Substitutions in a nanobody against the Oskar OST-type domain

The target was the HTH OST-type domain of Oskar, a maternal effect protein that organizes the germ plasm in Drosophila melanogaster. The binder was a nanobody (VHH) of 124 residues. All structures and outcomes described here came from computational prediction, and none was measured in an experiment.

Target sequence: EYPDIDSEVRAILLSHAQNGITISSIKSEYRKLTGNPFPLHDNVTDFLLTIPNVTAECSESGKRIFNLKA

Starting nanobody sequence: QVQLVESGGGLVQPGGSLRLSCAASGFTFSKDWMNWVRQPPGKGLEWVSGIGSSGGITTYADSVEGRFTIIRDNDKKMVYLQMTSLKTEDTAVYYCAREVYDDESDDYVFADVEGQGTQVTVSS

Co-folded model of the target and the binder:
Amino acid sequence: EYPDIDSEVRAILLSHAQNGITISSIKSEYRKLTGNPFPLHDNVTDFLLTIPNVTAECSESGKRIFNLKA
Amino acid sequence: QVQLVESGGGLVQPGGSLRLSCAASGFTFSKDWMNWVRQPPGKGLEWVSGIGSSGGITTYADSVEGRFTIIRDNDKKMVYLQMTSLKTEDTAVYYCAREVYDDESDDYVFADVEGQGTQVTVSS
Repeated sequence: EYPDIDSEVRAILLSHAQNGITISSIKSEYRKLTGNPFPLHDNVTDFLLTIPNVTAECSESGKRIFNLKA
Repeated sequence: QVQLVESGGGLVQPGGSLRLSCAASGFTFSKDWMNWVRQPPGKGLEWVSGIGSSGGITTYADSVEGRFTIIRDNDKKMVYLQMTSLKTEDTAVYYCAREVYDDESDDYVFADVEGQGTQVTVSS
């Protein structure tokens, strides 16, 4: 039901590589990109970190920031 | 009545090792990402490491990657931070913190630091 979610998320991360991106922004960008709501509601951080070269650090405001490591 | 109780800190020399423990209660431990944060003397909180709900996925700040290992035991409701190759810059009070979903921001955020922390001092 959610084909190529990895590919769509990777495209989003690439477009935000300068500063990284939060989950809320990934969900918003996914909807813009695919026309569908982001399909995962649980364990989203776990899923994102299964995508090769994805990192997750915390911003000074305490939000999880996802990026692609060079 | 969430409780996080940190322990295992102490005084070590540079290059030494310590293992910190965090005992958790009052929430559904097995569903949340857990993190270690630290507060160096006179500074704000700095994120150190995080571990996924199953324990199979871990993340580290660049400053500690390769030296620290985060581990969790969901049966005992414990999180650990194995620290090796300690440096004077690692001197801080270490706290564990849970990562919670915030409905308003639609993001995961760290809950307020809730324990007293455990002091790690690395000094020659």

Residues are numbered sequentially along each chain, not by an antibody scheme. The modelled site on the target comprised helix residues I23, S24, T45, D46, L49 and T50, strand residues A56, E57, C58, G62, K63 and R64, and loop residues T22 and K69. The starting design had no reliably predicted binding mode. Each variant was built on the best design so far and compared with it.

1. E99W/Y101D/S105V was predicted to be deleterious. These substitutions traded an acid for a large aromatic group, a tyrosine for an acid, and a serine for a small hydrophobic residue. Neither the starting nanobody nor the variant could be placed on the target with confidence, so contacts could not explain the decline. The starting design was kept.

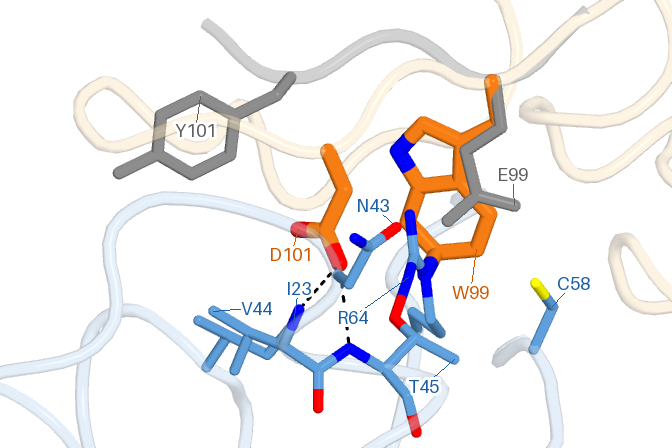
Y101D and E99W, with the old binder laid onto the new pose, old side chains in gray, new ones in orange and target residues, including I23, T45 and R64, in blue. Dashes in these pictures mark polar contacts in a single prediction; a bond that most other predictions lack is treated as absent in the text.

2. E104S/S105R/Y108D slightly underperformed in silico. The changes redistributed charge along CDR3, the nanobody's long third binding loop, and removed an aromatic ring. The binding mode remained uncertain, leaving no structural explanation, and the variant was set aside.

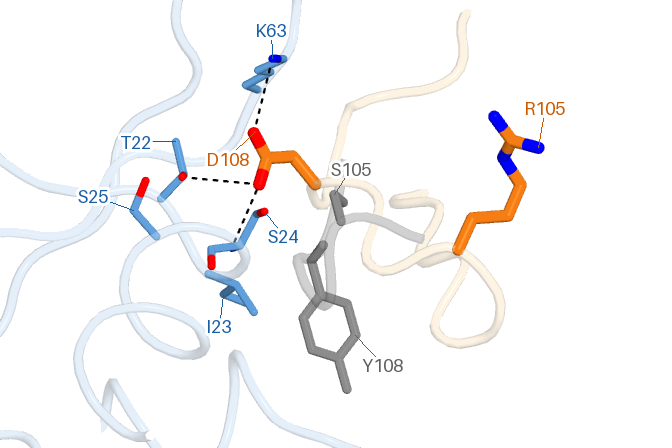
Y108D and S105R, with the old binder laid onto the new pose, beside target T22, I23, S24, S25 and K63.

3. With D107Q, predicted affinity fell. Glutamine is longer than aspartate and lacks its negative charge. Either difference might have mattered, but there was no trustworthy pose in which to judge them. The starting design remained the best so far.

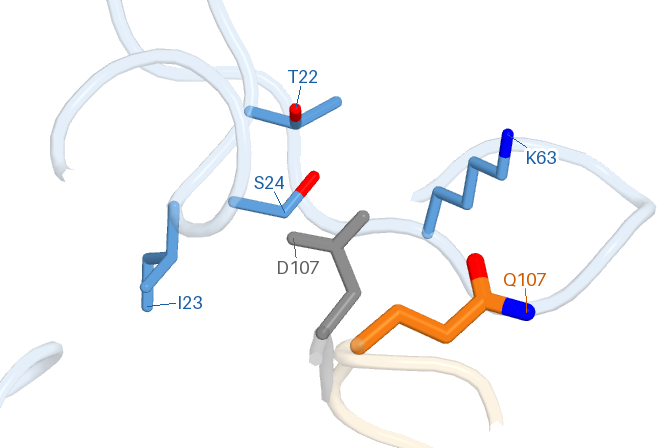
D107Q with target residues T22, I23, S24 and K63.

4. V109S/F110L gave a far better predicted binder. The nanobody now adopted a credible pose, in which its S109 lay against target K63 and its L110 rested on target C58 and G62. The backbone of L110 also formed a hydrogen bond with that of G62. Cysteine is small and glycine has no side chain, so leucine may have fitted this closely approached surface better than a rigid phenyl ring did. Because the substitutions came together, neither could take the credit alone. Both were carried forward.

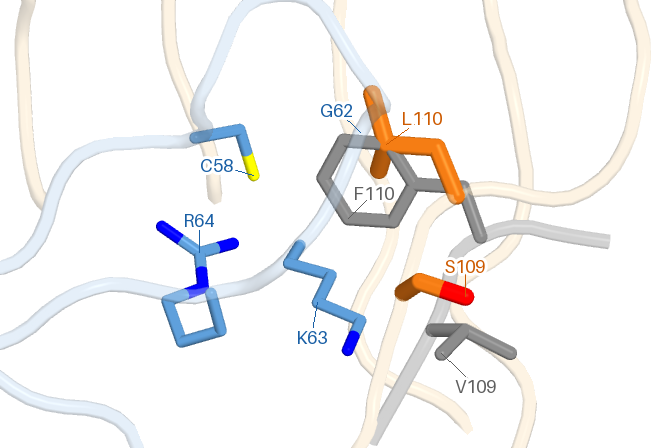
F110L and V109S with target residues C58, G62, K63 and R64.

5. S105D was predicted to be neutral. Binder S105 had only grazed target S24, whereas the aspartate reached target K63 and formed a salt bridge. Meanwhile, binder S109 lost its contact with that lysine. One interaction may simply have replaced another, and exposed salt bridges often add little because water already solvates both charges well. The substitution was not retained.

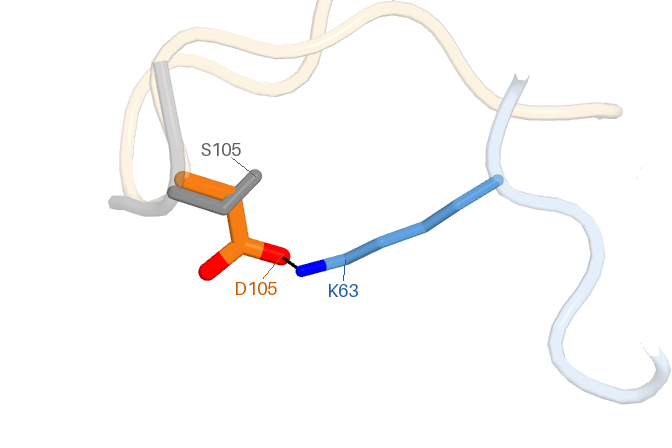
S105D with target residue K63.

6. With D32H/I57F/D112G, predicted affinity rose slightly. Binder I57 had touched target D46 and L49, and the larger phenylalanine kept those contacts while extending to T50 on the same helix. Binder W33 also gained contact with target R64. Positions 32 and 112 of the nanobody made no persistent contact before or after. Wider coverage of the helix was a plausible contributor, but so were indirect effects of removing the aspartates. This variant became the best design so far.

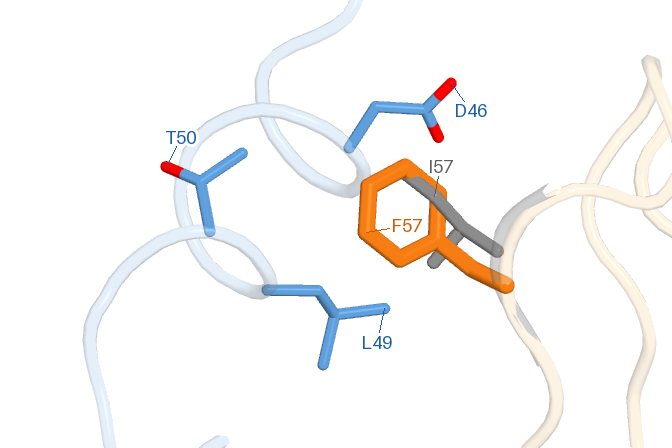
I57F with target residues D46, L49 and T50.

7. L110H was predicted to be strongly deleterious. The leucine had sat against target C58 and G62, with a backbone hydrogen bond to the latter. With histidine, the nanobody no longer had a dependable pose at all. This single change suggested that a polar ring was a poor replacement for an aliphatic side chain on this patch, and leucine was kept.

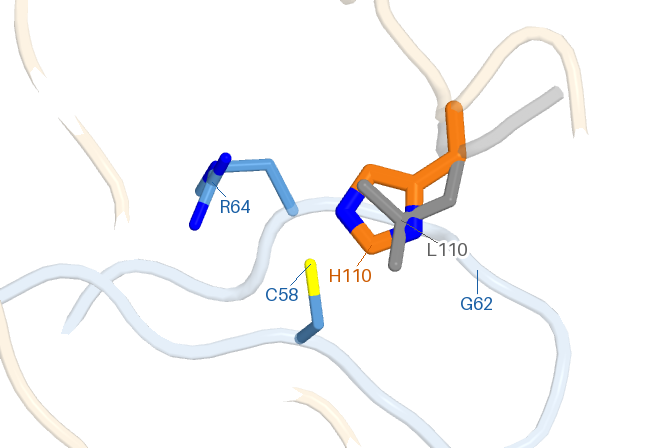
L110H with target residues C58, G62 and R64.

8. F57L/S109V/L110Y was a far poorer predicted binder. In the nanobody, L57 lost contact with target T50, V109 touched target G62 as well as K63, and Y110 preserved the contacts of leucine, including the backbone hydrogen bond. Elsewhere, binder D107 shifted its packing from target S24 to K63, binder D106 met S24, and binder W33 parted from target R64. These shifts hinted that CDR3 had been rearranged, perhaps to accommodate the bulkier tyrosine, although this variant alone could not assign blame. It was discarded.

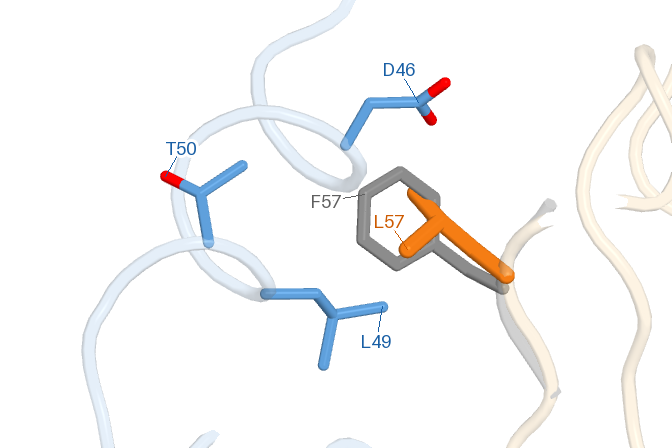
F57L, one of this variant's substitutions, with target residues D46, L49 and T50.

9. W33E made predicted affinity fall sharply. The tryptophan had lain against target T45, L49 and R64 and formed a hydrogen bond to target D46. With glutamate, no reliable binding mode remained. Glutamate lacks both the broad face and the hydrogen bond donor of the indole ring, and it may also have been repelled by D46. Tryptophan stayed.

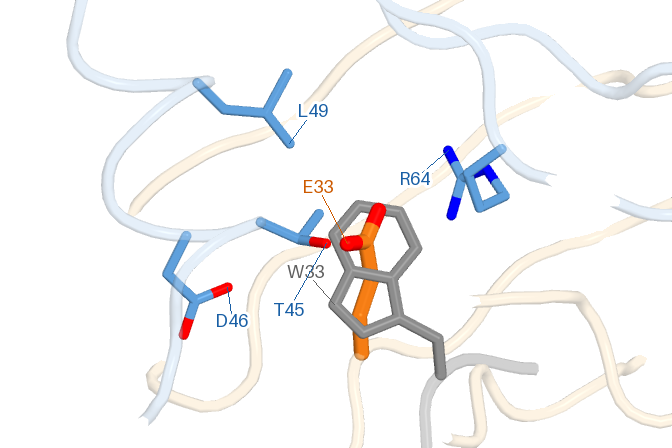
W33E with target residues T45, D46, L49 and R64.

10. F57L/D103E/S109V performed about as well in silico as the best design so far. Binder L57 again lost target T50, V109 kept the contact with target K63, and position 103 had no lasting contact as either acid. Binder T59 gained a hydrogen bond to target R64. Since this variant shared F57L and S109V with variant 8, L110Y became the likeliest cause of that earlier large loss, provided D103E was not compensating here. None of these substitutions was adopted.

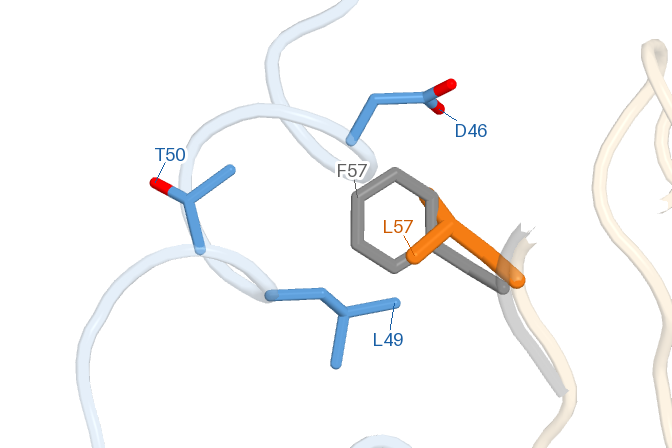
F57L in this triple variant, beside target D46, L49 and T50.

11. F57L alone left predicted affinity essentially unchanged. The leucine touched only target D46, where phenylalanine had also covered L49 and T50. Binder T59 lost its packing against target A56, while binder D106 gained contact with target K27. The ring's extra reach therefore seemed dispensable, a reason for caution in crediting the slight gain of variant 6 to I57F. Phenylalanine was left in place.

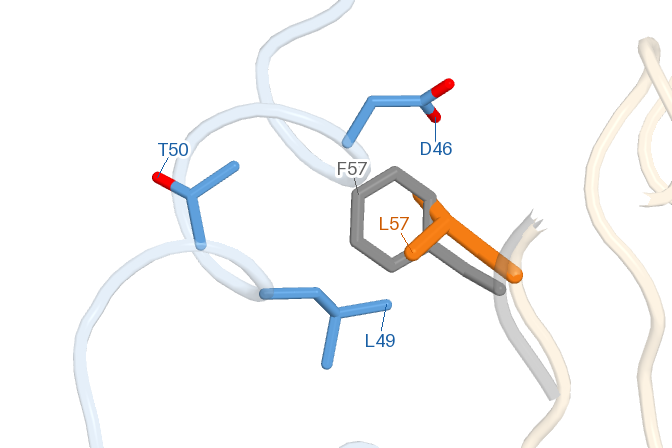
The single substitution F57L with target residues D46, L49 and T50.

12. S54D was predicted to be beneficial. The serine had made no stable contact with the target, and the new aspartate lay near target D46, a pairing of like charges that would ordinarily be unfavorable. The contacts thus did not explain the gain. The substitution was carried forward, giving a new best design so far.

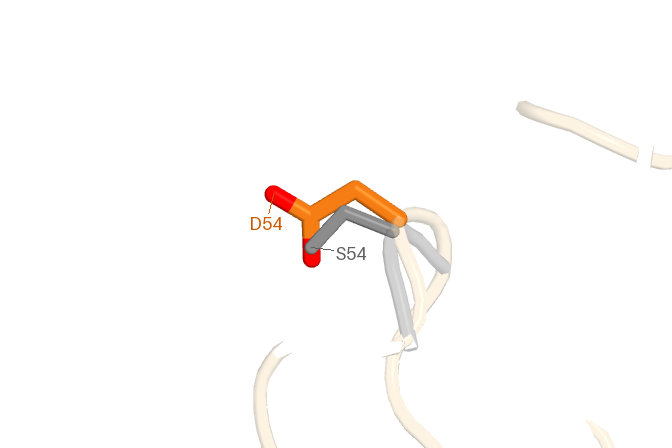
S54D, with no target residue near enough to be drawn.

13. E99W underperformed by a wide margin in silico. Binder E99 had formed a salt bridge with target R64. Tryptophan instead pressed against target C58, K63 and R64, and the pose shifted. Binder W33 gained contact with target A56, and binder F57 with target T55 and A56. However, the hydrogen bonds from binder W33 to target D46 and from binder N35 to target R64 disappeared, and binder D54 moved away from D46. The added packing apparently could not make up for the lost polar interactions, and glutamate was retained.

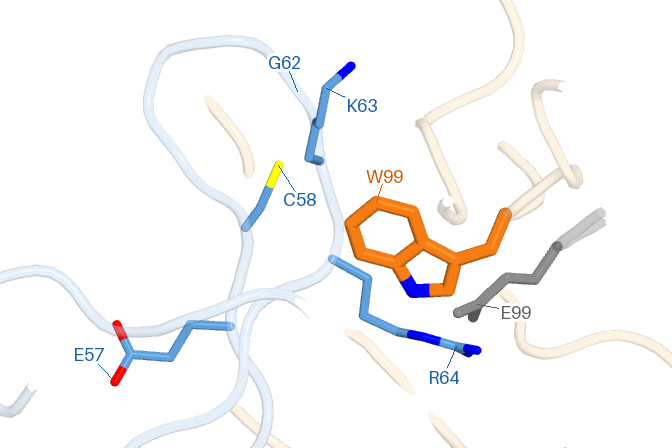
E99W with target residues E57, C58, G62, K63 and R64.

14. T59Y/S105Y/S109Q was a much poorer predicted binder. Binder T59 had nestled against target L49 and A56, with a hydrogen bond to the A56 backbone. Binder S105 had brushed target S24 and K63, and binder S109 had rested on K63. After the substitutions, the nanobody could no longer be placed reliably. Each replaced a small side chain with a larger one, so crowding was a reasonable inference, though no single position could be blamed. The variant was dropped.

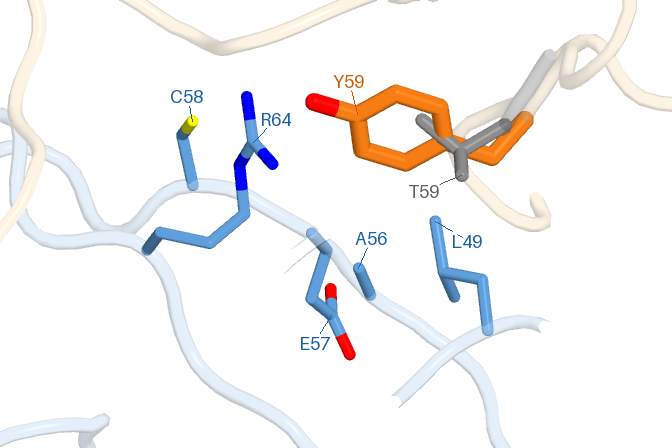
T59Y with target residues L49, A56, E57, C58 and R64.

The best design overall was variant 12, which carried D32H/S54D/I57F/V109S/F110L/D112G. It was a far better predicted binder than the starting nanobody, and its interface was modelled with moderate confidence.

Final nanobody sequence: QVQLVESGGGLVQPGGSLRLSCAASGFTFSKHWMNWVRQPPGKGLEWVSGIGSDGGFTTYADSVEGRFTIIRDNDKKMVYLQMTSLKTEDTAVYYCAREVYDDESDDYSLAGVEGQGTQVTVSS

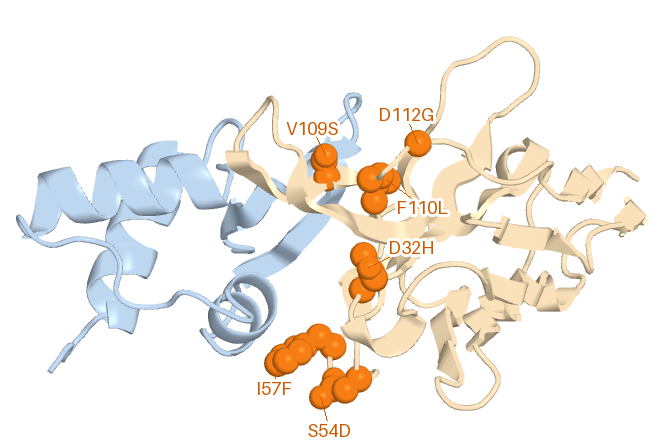
The whole final complex, with the target in pale blue, the binder in pale orange and side chains that differ from the start as orange spheres.

Against this target, the predictions favored leucine at binder position 110, lying over target C58 and G62 with a backbone hydrogen bond to G62. They also favored tryptophan at 33, to span target T45, L49 and R64 while bonding to D46, and glutamate at 99, to pair with target R64. A single substitution at each of these positions caused a large predicted loss.

Around them, the modelled interface used short polar side chains. Binder D107 formed hydrogen bonds with target T22 and S24 and the backbone of I23 and S24, which may explain why glutamine had fared worse there, and binder T59 bonded to the backbone of target A56. Other contacts were never probed individually: binder N35 with target R64, binder W47 with target E57 and C58, binder E65 with target K69, and binder Y108 with target I23 and the R64 backbone. Position 57 accepted phenylalanine or leucine, position 109 appeared to accept serine or valine, and aspartate was preferred over serine at 54 for reasons that remained unclear.

The predictions argued against aromatic rings at binder position 110, an acid at 33, a bulky hydrophobic group at 99, and enlarging 59, 105 and 109 together. They favored preserving the close fit at target C58 and G62 and the polar interactions around target R64 over simply adding contacts.